# Reading a nanobody interface on acylphosphatase

The target is an acylphosphatase from the Terrabacteria group: MKAFKGTVRGRVQGVGFRYSTRDVAIRLGLHGWVRNTPDGAVSVFAQGEEVAIDRFLEYLQEGPRVARVDAVMVDVVDIDLTLDRFEIR

The starting binder was this nanobody: QVQLQESGGGLVQAGGSLRLSCAASERISSFAIMGWFRQGPGKEREFAAAINSNGILFYYADSVKGRFTISRDNDKNTVYLQMNSLKPDDTAVYYCAANSRPPSLSRLTAKNFEYWGQGTQVTVSS

Predicted structure:
């Protein structure tokens, strides 16, 4: 089980990014959260099986159809045992 | 035969900056991931930073996050490491590395990289 915190930059707010991200995370069995930041990015925390995390990172580079992802900053972090679902925040 | 050549190392005072370059003998777009490792005195070679082939995924070790920036220039066939706010603990031989397969998040370790440069020494004095 692995965890990361990501910061997604580009045209990523107002394009359904958070809803698409939650749907993908649920399908992959990941727990965590996704939120918009005041500076225009999308912040995400995800934890789960290594293969699911790798597939989730592939998704984040694209996002939903109308998004433009310019960069994804990946920070490896400790598991958060309080998380038992994937939420939009 | 893939060859990676680092340059830009040297002696710098704490708080200073250096920019490392890694020139590749083959197109860097052909590697799934390129990055930098470092080996301090008496330590194992440890991951510092990496960037994937399309330039969208950026990875940083916690010890360098916010201070180091990896970038790439496909036209110059070069990957860079901009190192700011340097500390004595950053003293190490810095190695450029590349891999044709994308590593998983847990495999940003030296044993999972195929190609290596010879290393360039960075020394940060207090």
């Amino acid at each position: 089980m692995k965890a990361f915190k990501g910061t997604v930059r580009g045209r990523v707010q107002g394009v359904g990014f958070r809803y698409s991200t939650r749907d993908v995370a649920i399908r992959l069995g990941l727990h965590g959260w996704v939120r918009n930041t005041p500076d225009g990015a999308v912040s995400v925390f995800a934890q789960g099986e290594e293969v699911a995390i790798d597939r989730f990172l592939e998704y984040l580079q694209e996002g939903p159809r109308v998004a433009r992802v310019d960069a994804v900053m990946v920070d490896v972090v400790d598991i958060d045992l309080t998380l038992d679902r994937f939420e939009i925040r | 035969q893939v060859q990676l050549q680092e340059s830009g190392g040297g002696l710098v005072q704490a708080g200073g900056s250096l920019r490392l370059s890694c020139a590749a003998s083959e197109r860097i777009s052909s590697f799934a991931i390129m990055g930098w490792f470092r080996q301090g005195p008496g330590k194992e070679r440890e991951f510092a930073a990496a960037i994937n082939s399309n330039g969208i995924l950026f990875y940083y070790a916690d010890s360098v996050k916010g201070r180091f920036t990896i970038s790439r220039d496909n036209d110059k066939n070069t990957v860079y490491l901009q190192m700011n706010s340097l500390k004595p603990d950053d003293t190490a031989v810095y190695y450029c590395a590349a891999n044709s397969r994308p590593p998983s998040l847990s495999r940003l370790t030296a044993k999972n990289f195929e190609y290596w440069g010879q290393g360039t020494q960075v020394t940060v004095s207090s």

Residues are numbered sequentially along each chain, without an antibody numbering scheme. The site spans a target helix (E50 to E62), a neighboring strand (V69 to V76) and the N-terminal strand (K2 to F4). At the start, the binder's CDR2 paired backbone to backbone with target V72 and V74, while CDR3 lay against target K2, F4, E50, I53 and V76.

All structures and binding effects here were computed, and none has been tested experimentally. Each variant added several swaps to the working design, the best so far. Swaps always refer to binder residues.

## Variant 1

The swaps were F58->N, Y59->S and L105->Q. F58 had touched target A71, Y59 target V74, and L105 target F4, I53 and V76. With these swaps, the binder was expected to bind far less tightly, so the starting design stayed. No reliable binding arrangement emerged. Making these positions polar probably removed hydrophobic contact from both loops at once.

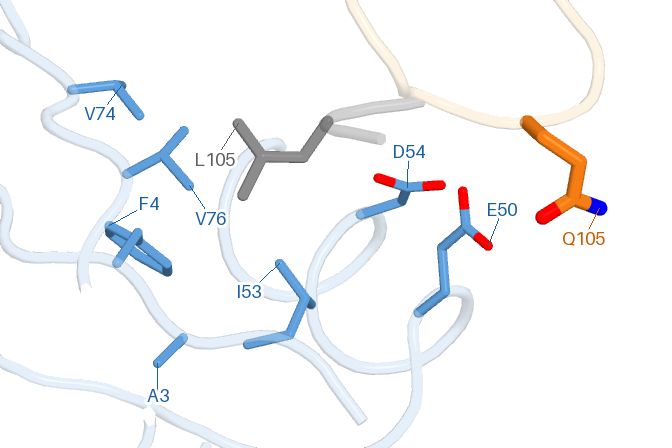
L105->Q near target F4, I53 and V76, with the variant overlaid on the earlier pose (old side chain gray, new orange, target residues blue). Throughout, dashed lines are the polar contacts of just the one model drawn; the description keeps to bonds found in a majority of the models.

## Variant 2

Next came I56->K, Y59->I and S104->G. I56 had rested against target Q61 and A71, Y59 had touched target V74, and S104 had hydrogen-bonded to target E50. For this binder, the swaps were predicted to help binding, and the variant became the working design.

K56 reached the backbone of target V69, I59 kept the V74 contact, and G104 only grazed target D54. Binder Y60 gained backbone hydrogen bonds to target V74 and V76, although binder K65 lost its salt bridge to target D75. The longer strand pairing may explain the gain, and isoleucine suits strands, but no swap can be credited alone.

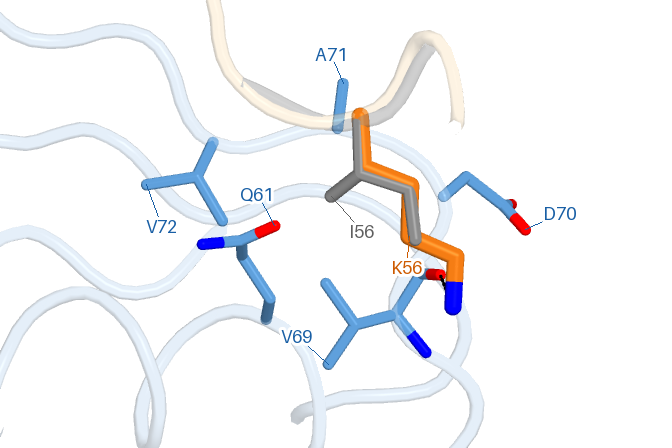
I56->K beside target Q61, V69 and A71.

## Variant 3

A32->S in CDR1 accompanied N99->T and R107->S in CDR3. None of the old residues had touched the target steadily. Through these swaps, predicted affinity rose, and all were carried forward. The new residues also stayed clear of the target, and binder S106 lost its hydrogen bond to target E50, so the contacts do not explain the gain.

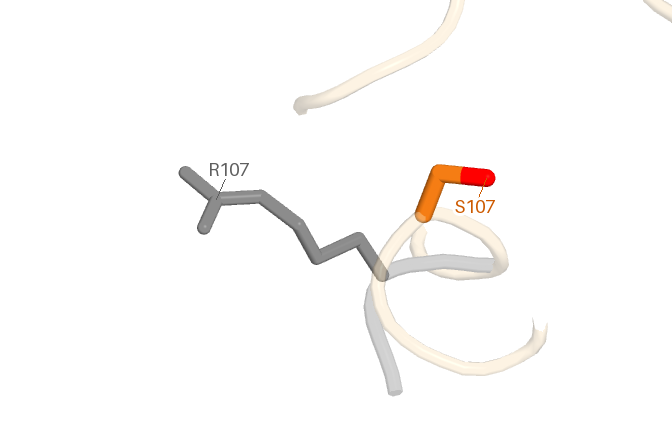
R107->S, with no target residue close enough to be drawn.

## Variant 4

This variant combined N54->S, F58->T and I59->Y. N54 had hydrogen-bonded to target Q61, F58 had lain against target A71 and M73, and I59 against target V74. Relative to the working design, the swaps greatly weakened the modeled association and were dropped.

S54 hardly reached target Q61, while Y59 still touched V74. T58 kept its backbone pairing but lost the side-chain contacts, suggesting that pairing alone was not enough.

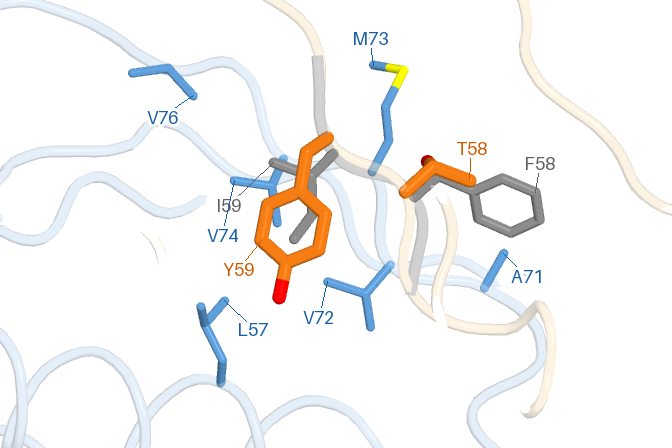
F58->T and I59->Y beside target A71, M73 and V74.

## Variant 5

Here the swaps were S32->G, F58->S and S106->G. S32 had no steady partner, F58 had covered target A71 and M73, and S106 had touched target E50 and hydrogen-bonded to D54. If these swaps were made, binding was likely to be poorer, so they were set aside.

S58 retained only backbone pairing, and G106 merely brushed target K2 and E50. Losing either the ring or the hydroxyl could have contributed.

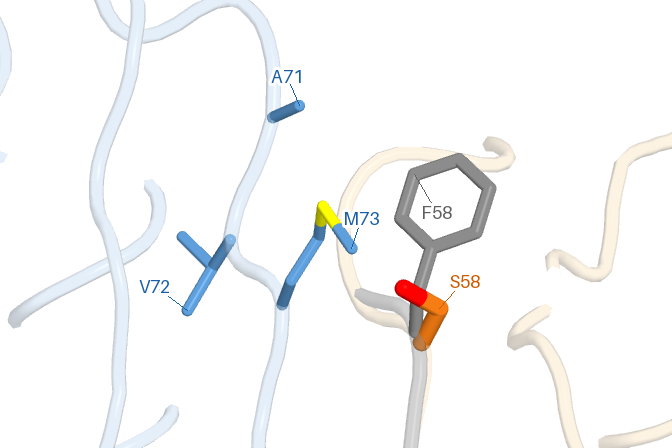
F58->S beside target A71, V72 and M73.

## Variant 6

N52->S, K56->S and I59->R all fell in CDR2. N52 had hydrogen-bonded to target Q61, K56 had paired with the backbone of target V72, and I59 had touched target V74. With these swaps, the binder was expected to bind much less tightly, and the working design stood.

Both serines bonded to target Q61, but R59 shifted to target V76 and binder Y60 lost its backbone pairing. Fraying of the paired strands plausibly outweighed the polar contacts.

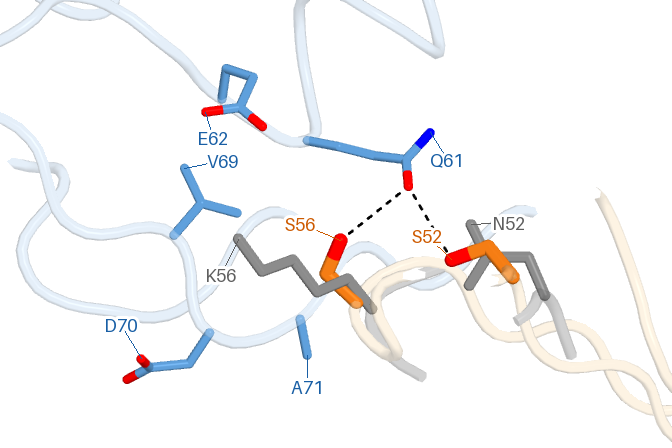
K56->S and N52->S near target Q61 and V69.

## Variant 7

The swaps were I59->V, G104->K and L105->V. I59 had touched target V74, G104 had grazed target D54, and L105 had nestled against target F4, I53 and L57. For this binder, they were predicted to hinder binding severely, and none was kept.

V59 still met target V74, and K104 formed no salt bridge with target D54. V105 lost target F4 and I53, so valine was probably too short for that hydrophobic patch.

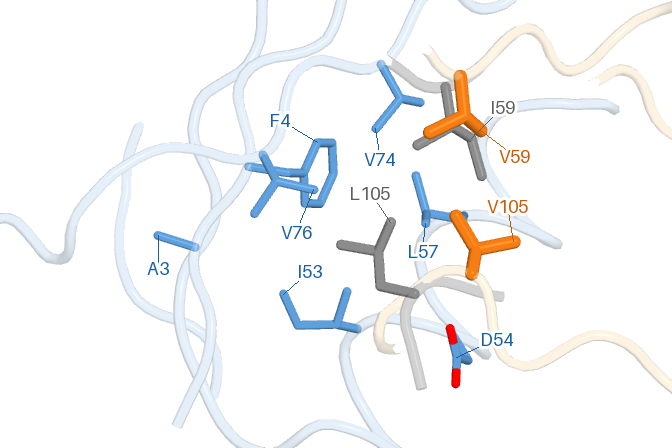
L105->V and I59->V near target F4, I53 and V74.

## Variant 8

I33->A, N54->P and P103->L changed one position in each CDR. Only N54 had a steady contact, its hydrogen bond to target Q61. Through these swaps, computed affinity rose, making this the working design.

None of the new residues touched the target steadily. Binder K56 gained a hydrogen bond to the backbone of target Q61, while binder D62 came near the like-charged target D78. Moving prolines may have reshaped the loops favorably, though the contacts leave the cause uncertain.

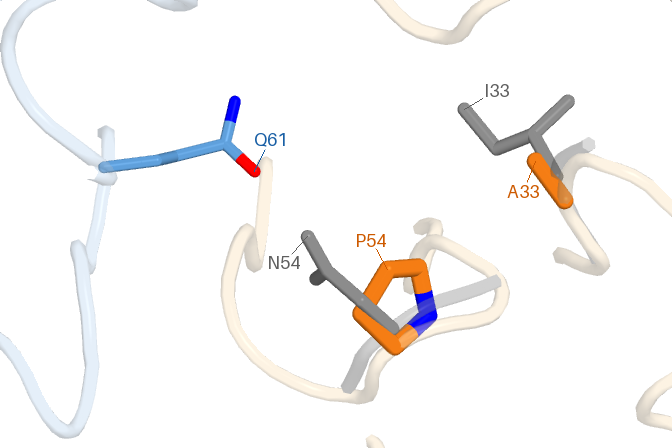
N54->P and I33->A, shown with target Q61.

## Variant 9

This variant carried N52->F, K56->H and F58->Y. N52 had hydrogen-bonded to target Q61, K56 to the backbone of target Q61 and V69, and F58 had touched target M73. Relative to the working design, the swaps sharply weakened the predicted association and were discarded.

F52 lost contact, H56 traded target V69 for D70 and A71, and Y58 touched target A71 and M73. Binder S106 also lost its bonds to target D54. The added nonpolar contact apparently could not offset the lost hydrogen bonds.

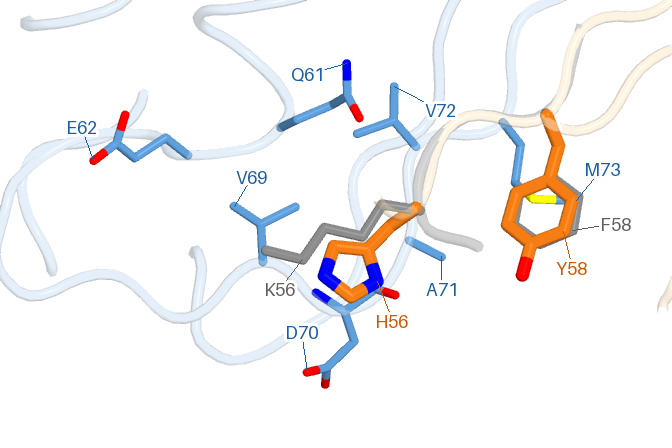
K56->H and F58->Y along target D70, A71 and M73.

## Variant 10

Next were K56->L, L57->K and S106->K. K56 had bonded to the backbone of target Q61 and V69, binder L57 had leaned on target Q61 and V72, and S106 had bonded to target D54. If these swaps were made, binding was likely to be far poorer, so nothing was carried forward.

The complex could not be modeled with confidence. Leucine's side chain cannot donate hydrogen bonds, and lysine at 57 may have put charge against a nonpolar surface.

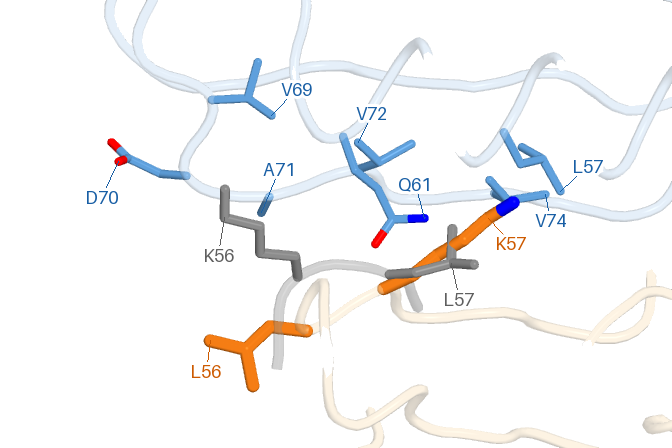
K56->L and L57->K near target Q61, V69 and V72, with the variant overlaid on the earlier pose.

## Variant 11

F58->T, I59->Y and S106->G replaced residues that had contacted target M73, V74 and D54, respectively. With these swaps, the binder was expected to bind less tightly, and the working design remained.

Y59 touched target L57 as well as V74, but T58 lost target M73 and G106 lost the bonds to target D54. These losses echoed variant 5 and probably outweighed the extra contact.

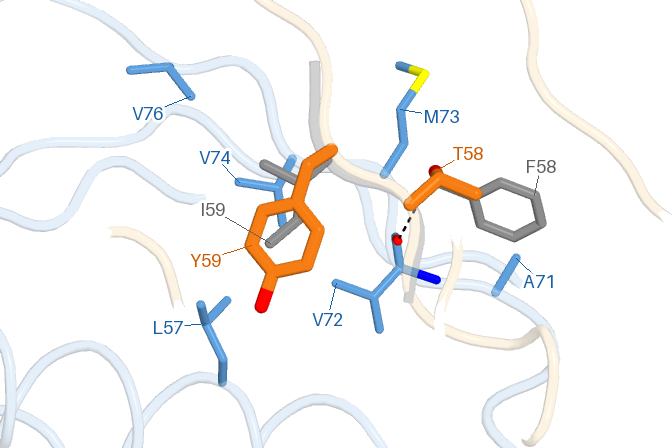
F58->T and I59->Y near target L57, M73 and V74.

## Variant 12

The swaps were L57->I, L105->F and L108->I. Binder L57 had touched target Q61 and V72, L105 had touched target F4 and I53, and L108 had skimmed target V76. For this binder, they were predicted to hinder binding and were not adopted.

F105 spread farther, adding target K2, L57, V74 and V76, while I108 changed little. However, I57 lost target V72, and binder K56 lost its bond to the backbone of target Q61. Broader CDR3 contact may not have compensated for a disturbed CDR2.

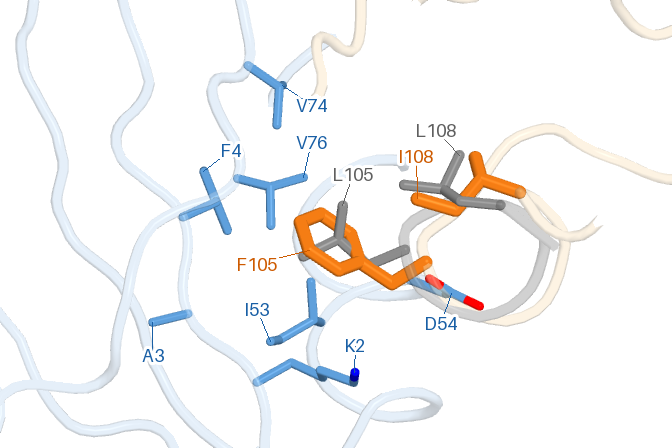
L105->F and L108->I near target F4, I53 and V76.

## Variant 13

L57->P, I59->L and S106->A came together. Binder L57 had met target Q61 and V72, I59 target V74, and S106 target D54. Through these swaps, predicted affinity fell steeply, and the working design was retained.

No dependable placement was found. Proline may have distorted the pairing strand, and alanine lacks the hydroxyl that had bonded to target D54.

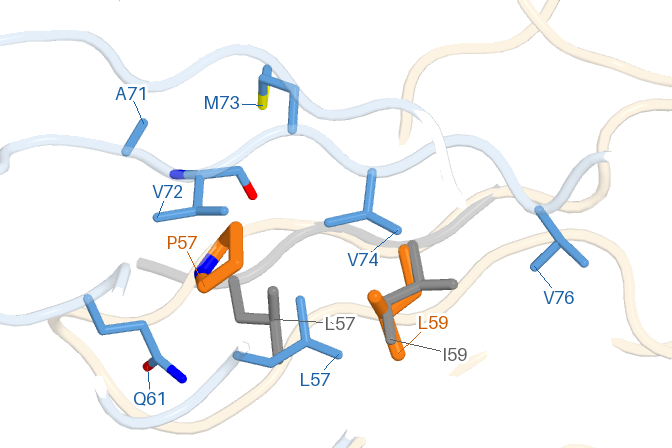
L57->P and I59->L near target Q61, V72 and V74, with the variant overlaid on the earlier pose.

## Variant 14

L57->Y, I59->W and L108->W introduced aromatic rings. The old residues had touched target Q61 and V72, touched target V74, and skimmed target V76, respectively. Relative to the working design, the swaps greatly weakened the computed association and were dropped. The binder's position was uncertain, perhaps because the rings crowded the space between the chains.

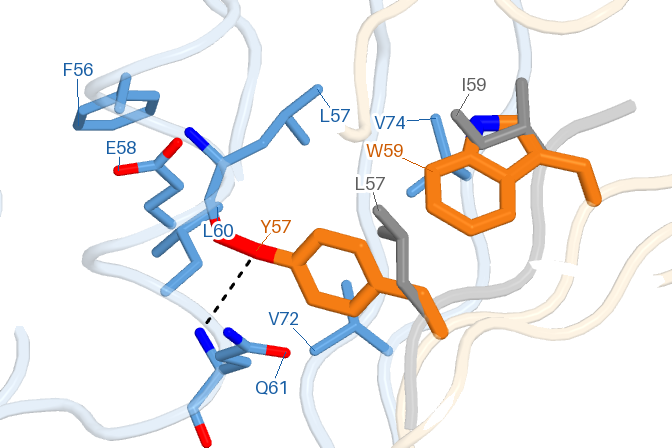
L57->Y and I59->W near target L57, Q61, V72 and V74.

## Variant 15

Here F58->E joined G104->A and L108->F. F58 had rested on target M73, G104 had grazed target D54 and L57, and L108 had skimmed target V76. If these swaps were made, binding was likely to be much poorer, so they were left out.

E58 kept the pairing and the target M73 contact, while A104 and F108 pressed against target D54 and V76, respectively. The contacts alone do not explain the loss, though a charge against methionine could be costly.

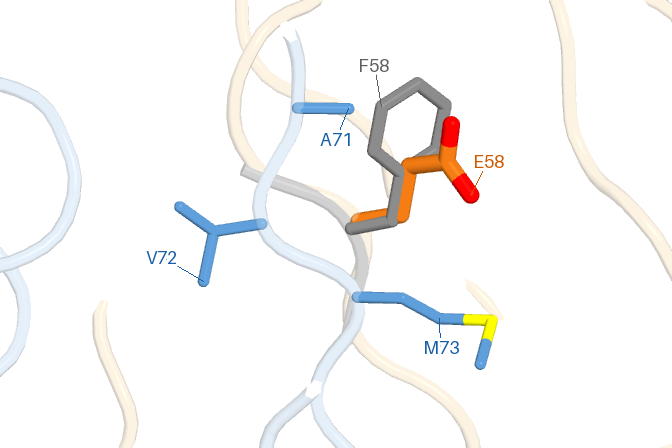
F58->E beside target A71, V72 and M73.

## Variant 16

The swaps were K56->H, F58->M and I59->Y. K56 had bonded to the backbone of target Q61 and V69, F58 had touched target M73, and I59 target V74. With these swaps, the binder was expected to bind far less tightly, and the working design stood.

Y59 added target L57, but H56 and M58 kept only their backbone pairing. Histidine probably lacked lysine's reach, and flexible methionine seemed a poor substitute for the ring.

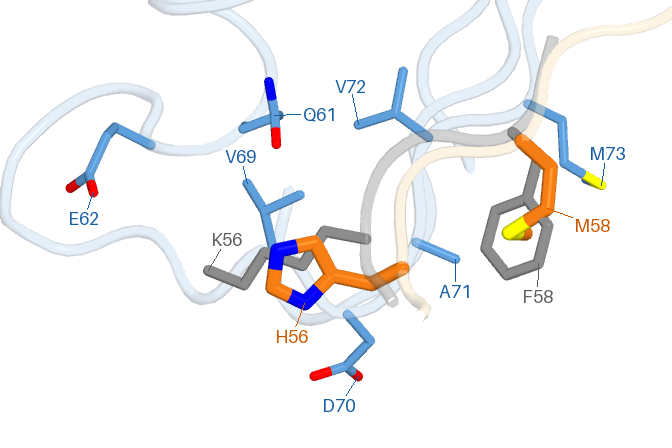
K56->H and F58->M near target Q61, V69 and M73.

## Variant 17

This variant combined K56->R, G104->D and S106->N. K56 had bonded to the backbone of target Q61 and V69, G104 had grazed target D54 and L57, and S106 had bonded to target D54. For this binder, the swaps were predicted to hinder binding, and they were not kept.

R56 exchanged lysine's side-chain hydrogen bonds for a salt bridge with target E62, and N106 bonded to target E50 and D54. D104 sat against the like-charged target D54, and that repulsion may have outweighed the new contacts.

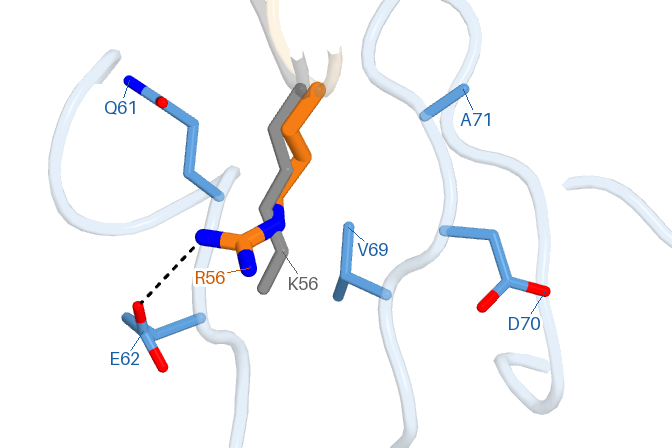
K56->R near target Q61, E62 and V69.

## The resulting design

The best design was variant 8, which also carried the swaps of variants 2 and 3: QVQLQESGGGLVQAGGSLRLSCAASERISSFSAMGWFRQGPGKEREFAAAINSPGKLFIYADSVKGRFTISRDNDKNTVYLQMNSLKPDDTAVYYCAATSRPLGLSSLTAKNFEYWGQGTQVTVSS

It was predicted to bind far better than the starting nanobody, and its interface was modeled with confidence.

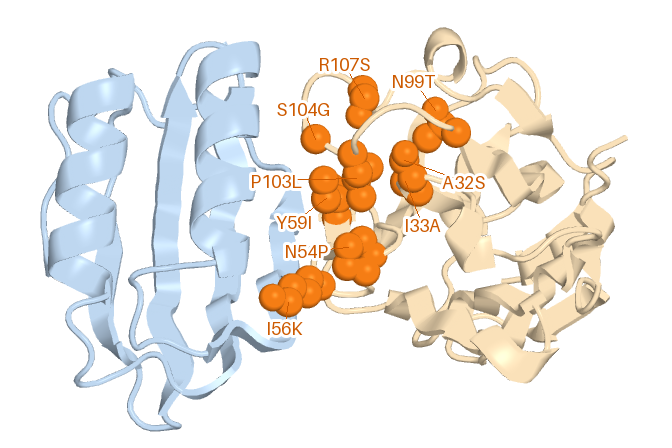
The whole final complex, with the target pale blue, the binder pale orange and side chains that differ from the start as orange spheres.

## What the target favors

Because swaps came in groups, preferences at single positions are inferences. The predictions favor a continuous binder strand, through positions 56, 58, 60 and 62, paired with the backbone of target V72, V74 and V76. Along it they favor lysine at 56 to reach the backbone of target Q61 and V69, leucine at 57 against target Q61 and V72, phenylalanine at 58 over target M73, and isoleucine at 59 on target V74. Nearby, binder N52 supplies a hydrogen bond to target Q61, whereas the one from binder N54 appeared dispensable.

In CDR3, the predictions favor glycine at 104, leucine at 105 against target F4 and I53, and a small hydrogen-bonding serine at 106 facing target D54. They argue against proline within the paired strand, bulky rings at 57 and 59, charged or small polar residues in the hydrophobic positions, and an acidic side chain beside target D54.